Side-chain swaps in a nanobody against a DUF4783 protein

A tyrosine stood on a β-strand of the target, with a phenylalanine and several lysines nearby. The target was a DUF4783 domain-containing protein from the Bacteroidota/Chlorobiota group, possibly a single domain of it, and the binder was a 113-residue nanobody. All structures and binding effects described here were computed, not measured.

Target: MKTSLNIFLLVVLFFGAMSQSYAQDKFEDEPQVIFNKIESGIKEFDVNRFSDYFQSETFVSFINGVSGSFSSNQLFFIVQDFINSYKPISFRITKISSGPQYSFATGFYNYSYEGIKGVAKFYISLKTENGSWRISQISIN

Starting nanobody: QVQLQESGGGLVQAGGSLRLSCAASGNISSLDPMGWYRQAPGKEREFVAAIFVGDRTFYADSVKGRFTISRDNAKNTVYLQMNSLKPEDTAVYYCASFDEDYWGQGTQVTVSS

Predicted complex (target, then binder):
């Protein structure tokens, strides 16, 4: 009976560890992983690649005049509409700065808007709460 | 090119206050994030505070609630109001563009007990 109980306890701990690992992969993505998903998502016109990292309110400031804090659902469409109209030719992170509570990326967004090319500088901040990194703000100006 | 010049450092008693200024000249936009950093003797330079577009601010835990970063875009100047100063705040304070491309020369802050 003790042998069977110990085996059961080990199986439960192992299965719980597997579940924690899957959840940890998503919620404990390091800043570089999140920045890579943003970069690829922008380039591929796919906000789904990084929209799970929006907070309940994330601040944005874009050259199309959108500025303020929005819900994650609103931000999905705001960002998707922006990249559909200011179409990325290239989106390149040039510098990352990390700290214990905040991580930041900056770079250049080369775009085509109604056939006219332009360049904007972007700043992205991430904030951690209990080890989970999320997007705090995005500016493209 | 951007030139950054800090001022307002000095000697102050513990519990006191100082206000640092960072005057920027050259081709810098009011949309560019700016930051304050500090370096104590024998230690690495550390982040203190930053101000982003829309006057959004970020602080190191060690200074949150005591320090306030602000910006006057008309004067191209960034400020760091430092209250409730502690001896541990003794350092050279640097103003920088947040992308770290441009740095000031630093201003000494010394907090005595």
């Amino acid at each position: 009976m003790k042998t069977s109980l110990n085996i059961f306890l080990l199986v439960v701990l192992f299965f719980g560890a597997m579940s924690q690992s899957y959840a940890q992969d998503k919620f404990e993505d390091e800043p570089q992983v999140i920045f890579n998903k943003i970069e690829s998502g922008i380039k591929e016109f796919d906000v789904n690649r990084f929209s799970d990292y929006f907070q309940s309110e994330t601040f944005v400031s874009f050259i199309n005049g959108v500025s303020g804090s929005f819900s994650s659902n609103q931000l999905f469409f705001i960002v998707q509409d922006f990249i559909n109209s200011y179409k990325p030719i290239s989106f390149r992170i040039t510098k990352i700065s990390s700290g214990p509570q905040y991580s930041f990326a900056t770079g250049f967004y080369n775009y085509s808007y109604e056939g006219i090319k332009g360049v904007a500088k972007f700043y992205i901040s991430l904030k951690t709460e209990n080890g989970s990194w999320r997007i705090s703000q995005i500016s493209i100006n | 090119q951007v030139q950054l010049q800090e001022s307002g450092g000095g000697l102050v008693q513990a519990g006191g206050s100082l206000r640092l200024s960072c005057a920027a000249s050259g081709n810098i936009s009011s949309l560019d994030p700016m930051g304050w950093y500090r370096q104590a003797p024998g230690k690495e330079r550390e982040f203190v505070a930053a101000i982003f577009v829309g006057d959004r601010t970020f602080y190191a835990d060690s200074v949150k609630g005591r320090f306030t970063i602000s910006r006057d875009n008309a004067k191209n100047t960034v400020y760091l109001q430092m209250n409730s100063l502690k001896p541990e705040d003794t350092a050279v304070y640097y103003c920088a563009s947040f992308d770290e491309d441009y740095w000031g020369q630093g201003t000494q802050v010394t907090v005595s007990s």

Numbering ran sequentially along each chain, without an antibody scheme. Each variant was built on the best design so far, called the baseline.

Variant 1. P33N and D99Y were made together. In the binder, CDR1 Pro33 had rested on target Tyr123, while CDR3 Asp99 had a salt bridge to target Lys121 and a backbone hydrogen bond to Lys95. This variant was predicted to be a weaker binder than the baseline. No reliable pose emerged. Losing the charge pair or putting an amide against the ring could each have been responsible.

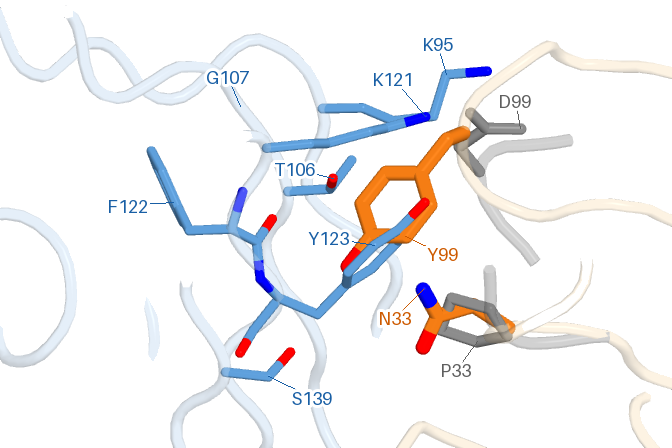
P33N and D99Y overlaid on the baseline pose near target Lys95, Lys121 and Tyr123, with old side chains gray, new ones orange and target residues blue. Each close-up shows one of several predicted models, with close polar atoms joined by dashes; the text counts only contacts that most of the models share.

Variant 2. V53I and D99N changed CDR2 Val53, which had touched target Ser61, and Asp99, the partner of target Lys121. The pair was annotated as probably a worse binder. Its placement was uncertain. Asparagine keeps aspartate's shape without its charge, which may have mattered, but the larger isoleucine could not be ruled out.

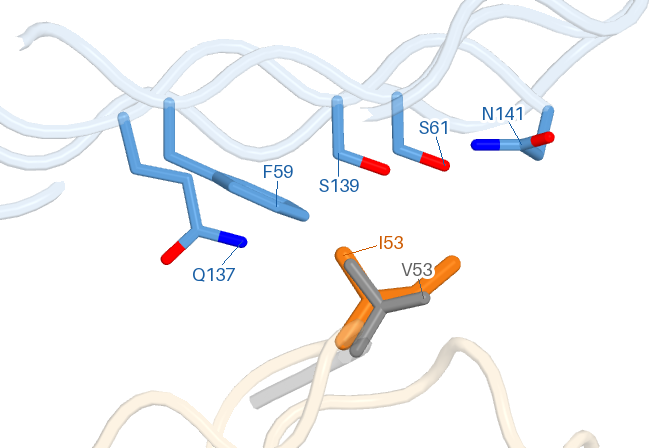
V53I with target Phe59, Ser61, Gln137, Ser139 and Asn141.

Variant 3. F52N replaced a CDR2 ring that had lain against target Phe104, Tyr123 and Gln137. With this swap, the nanobody ended up a far weaker binder in the prediction. The model could not settle on a pose. A short polar side chain probably could not cover the target's aromatic surface as phenylalanine had.

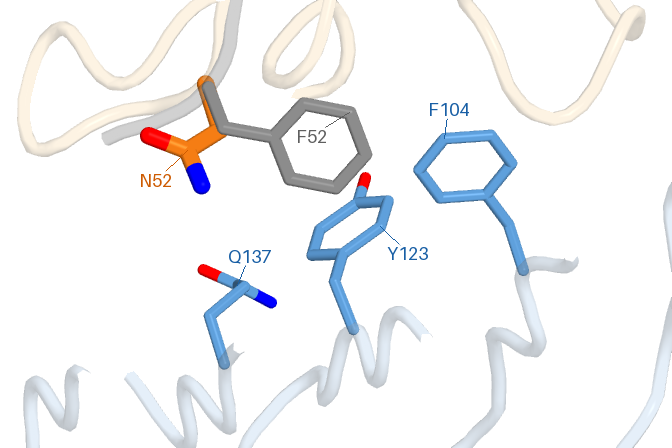
F52N overlaid on the baseline pose, with target Phe104, Tyr123 and Gln137.

Variant 4. F98H altered CDR3 Phe98, which had packed against target Phe104. Predicted recognition of the target was poorer. No dependable contacts could be assigned. Histidine is aromatic but smaller and more polar, so a ring alone was apparently not enough.

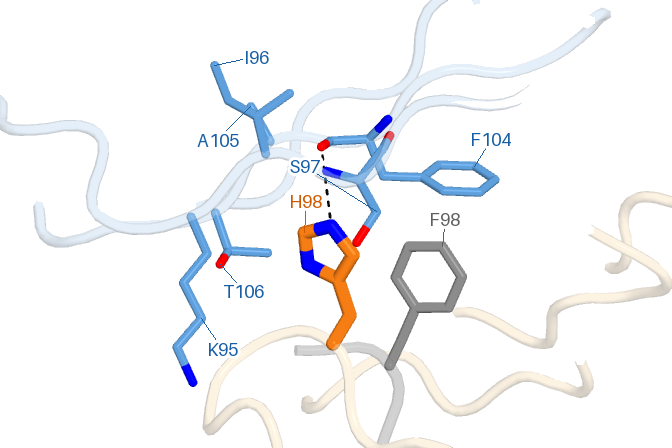
F98H with target Lys95, Ser97, Phe104 and Thr106.

Variant 5. F98P put proline at the same position opposite target Phe104. The swap was evaluated for its effect on binding, and the computed call was unfavorable. The pose was again unresolved. Proline is nonpolar but short, and it restricts the backbone. Taken with histidine, it suggested a need for a broad hydrophobic face here.

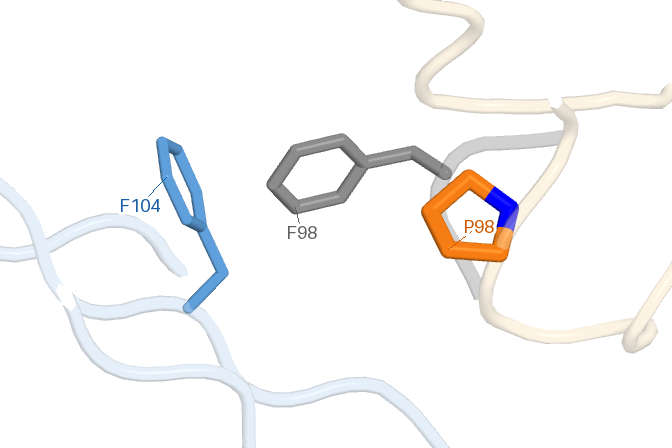
F98P overlaid on the baseline pose, with target Phe104.

Variant 6. L31I changed CDR1 Leu31, which had leaned on target Asn141. The variant was predicted to be a stronger binder and became the baseline. Ile31 lay against target Lys121 and made a backbone hydrogen bond to Tyr123. Binder Phe47 reached target Phe104, and binder Phe58 took over from Phe52 at target Gln137. The backbone bond to target Lys95 passed from binder Asp99 to Phe98, and Val53 left target Ser61. Branching nearer the backbone may have reshaped the loop and reseated the interface.

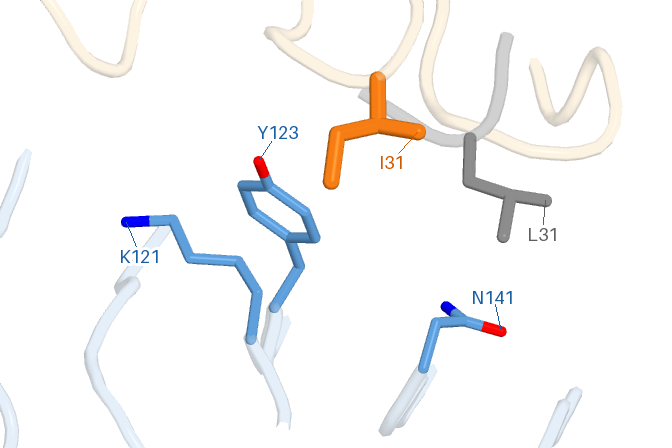
L31I with target Lys121, Tyr123 and Asn141.

Variant 7. V53L enlarged binder Val53, which now only grazed target Ser139 and Asn141. It was annotated as probably a much worse binder. No trustworthy pose was found. Such light contacts did not explain the drop, although the earlier variant with isoleucine was also consistent with limited room here.

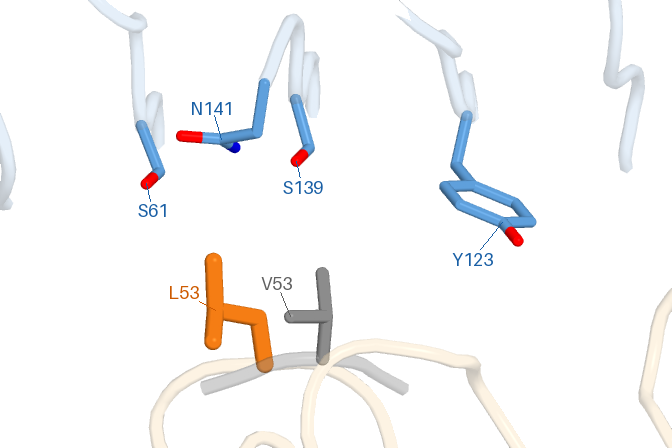
V53L with target Ser61, Tyr123, Ser139 and Asn141.

Variant 8. G54R and F58L both fell in CDR2. Gly54 had no lasting contact, whereas Phe58 had spanned target Tyr102, Phe104, Ser125 and Gln137. With both swapped in, the binder came out far weaker in the model. It could not be placed with confidence. Leucine may have covered too little surface, or arginine may have strained a loop that relied on glycine.

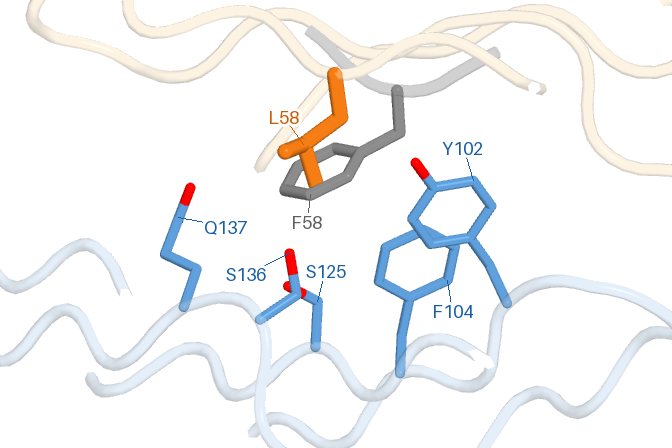
F58L with target Tyr102, Phe104, Ser125, Ser136 and Gln137.

Variant 9. D99E lengthened binder Asp99, which had paired with target Lys121 and both hydrogen-bonded to and rested on Tyr123. Computed recognition of the target was far poorer. Glu99 kept the salt bridge and hydrogen bond, but packed on target Thr106 instead of Tyr123. Binder Ile31 lost target Lys121, and binder Phe98 lost its backbone bond to target Lys95. In this background, the extra methylene may have displaced neighboring contacts.

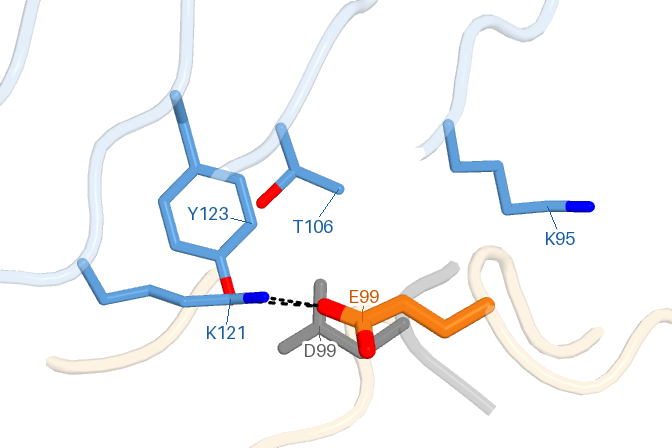
D99E with target Lys95, Thr106, Lys121 and Tyr123.

Variant 10. P33A trimmed the CDR1 proline that sat on target Tyr123. The predicted effect on binding was strongly favorable, and this variant became the baseline. Ala33 still touched Tyr123, now joined by binder Val53. Backbone hydrogen bonds formed from binder Ser97 to target Lys95 and from binder Phe98 to target Thr106, replacing Phe98's bond to Lys95. Ile31 gave up its contacts with target Lys121 and Tyr123. A smaller, less constrained residue probably let the loops settle around the tyrosine.

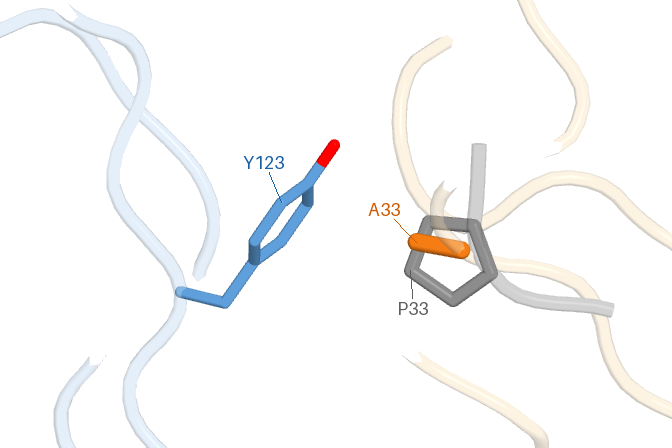
P33A with target Tyr123.

Variant 11. A33F and D99G changed two binder residues that had touched target Tyr123, with Asp99 also bridging to target Lys121. The variant was predicted to be a far weaker binder than the baseline. Its pose was undetermined. Phenylalanine may have crowded the tyrosine, while glycine removed the acid altogether, and the two effects could not be separated.

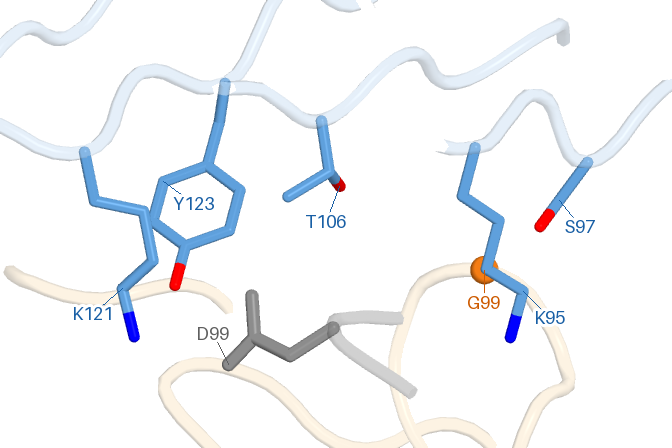
D99G overlaid on the baseline pose, with target Lys95, Thr106, Lys121 and Tyr123.

Variant 12. R56V was combined with D99E. CDR2 Arg56 had lain along target Phe59 and Gln137, and Asp99 had engaged target Lys121 and Tyr123. The pair was annotated as probably a better binder and was carried forward. Val56 touched target Ser139, and Glu99 kept the salt bridge and hydrogen bond. Binder Thr57 gained a backbone bond to target Gln137, while binder Val53 and Phe58 reached target Lys121 and Ser136, respectively. Binder Asp61 lost its hydrogen bonds to target Gln101, but binder Lys64 moved away from the like-charged target Lys127. Valine may have let CDR2 sit closer. Since D99E alone had fared badly before P33A, glutamate may simply have been tolerated in the new setting, and neither swap could be credited alone.

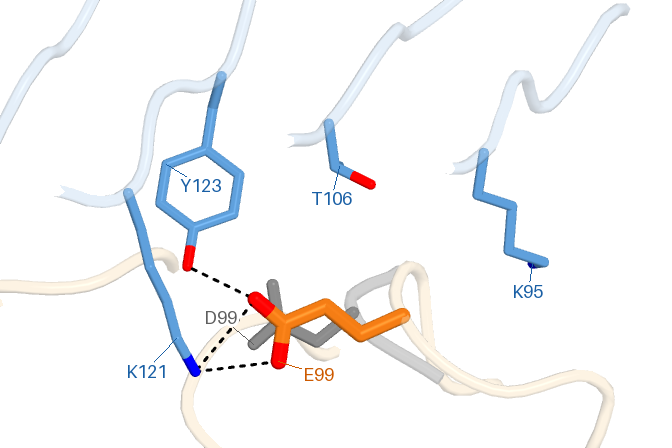
D99E with target Lys95, Thr106, Lys121 and Tyr123.

Variant 13. F52L and S97L replaced binder Phe52, which had packed on target Phe104 and Tyr123, and CDR3 Ser97, whose backbone had bonded to target Lys95. With these swaps, the nanobody ended up a much weaker predicted binder. No convincing pose remained. Either the missing ring or added bulk at the base of CDR3 could have been the cause.

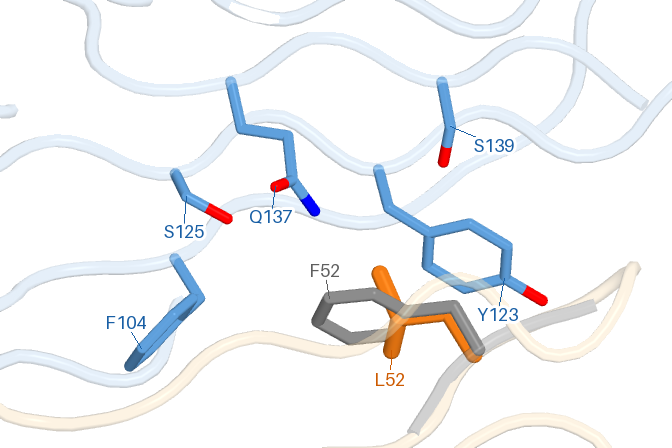
F52L overlaid on the baseline pose, with target Phe104, Tyr123, Ser125, Gln137 and Ser139.

Variant 14. F52T changed only the ring between target Phe104 and Tyr123. Modelled recognition of the target was far poorer. Thr52 retained Tyr123 but not Phe104, and binder Val53 lost target Lys121, Tyr123 and Asn141. Binder Phe58 and Phe98 picked up target Tyr123, and Glu99 touched target Lys95, evidently without compensating. As with the other replacements here, the side chain was probably too small and lacked a flat face to span both rings.

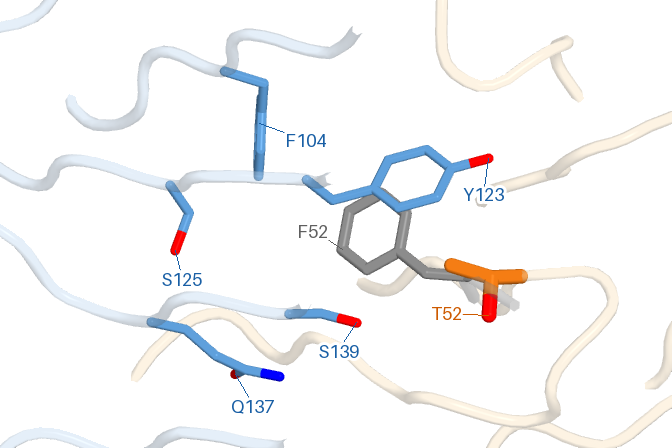
F52T with target Phe104, Tyr123, Ser125, Gln137 and Ser139.

Variant 15. S97P altered the binder serine whose backbone had bonded to target Lys95. The computed call on binding was strongly unfavorable. Pro97 made no persistent contact. Binder Phe52 lost target Phe104 and binder Glu99 lost its hydrogen bond to target Tyr123, though binder Asp61 came against target Lys127. Proline lacks an amide hydrogen and stiffens the chain, so it probably distorted CDR3.

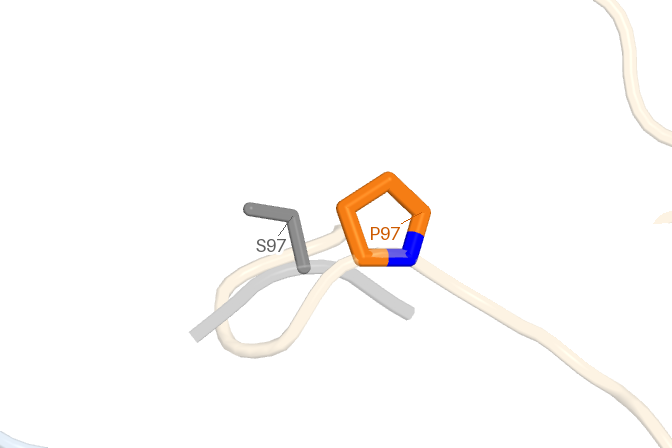
Close-up of S97P, with no target residue near enough to be drawn.

The best design was variant 12, which carried L31I, P33A, R56V and D99E. It was predicted to bind far better than the starting nanobody, with a confidently modelled interface.

Final nanobody: QVQLQESGGGLVQAGGSLRLSCAASGNISSIDAMGWYRQAPGKEREFVAAIFVGDVTFYADSVKGRFTISRDNAKNTVYLQMNSLKPEDTAVYYCASFEEDYWGQGTQVTVSS

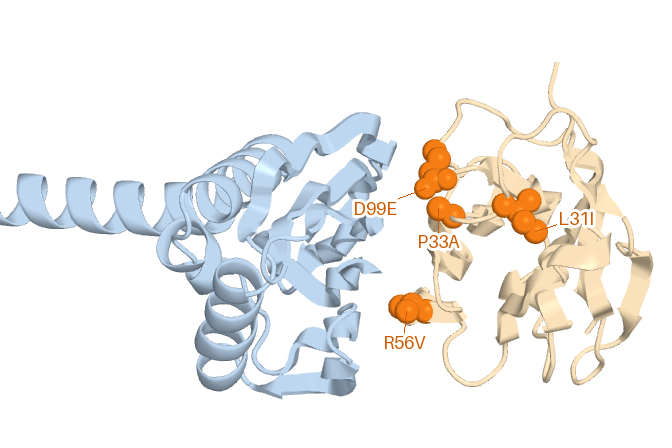
The final complex, with the target pale blue, the binder pale orange and side chains that differ from the start as orange spheres.

For this target, the predictions favored aromatic cover over Tyr102, Phe104 and Tyr123. Binder Phe52 and Phe98 had the clearest support, with Phe47 and Phe58 completing the patch. Small nonpolar side chains, binder Ala33 and Val53, suited target Tyr123, and isoleucine was preferred to leucine at binder position 31. Acids met the surrounding lysines: binder Asp32 and Glu99 at target Lys121, Asp101 at Lys95, and Asp61 at Lys127. Binder Thr57, Ser97 and Phe98 added backbone bonds to the target's strands.

The predictions argued against shrinking Phe52 or Phe98, enlarging Val53, and placing proline at binder positions 33, 97 or 98. Every variant lacking an acid at position 99 also fared worse, though each carried a second swap. Glutamate there was favored only in the design that also had Ala33 and Val56.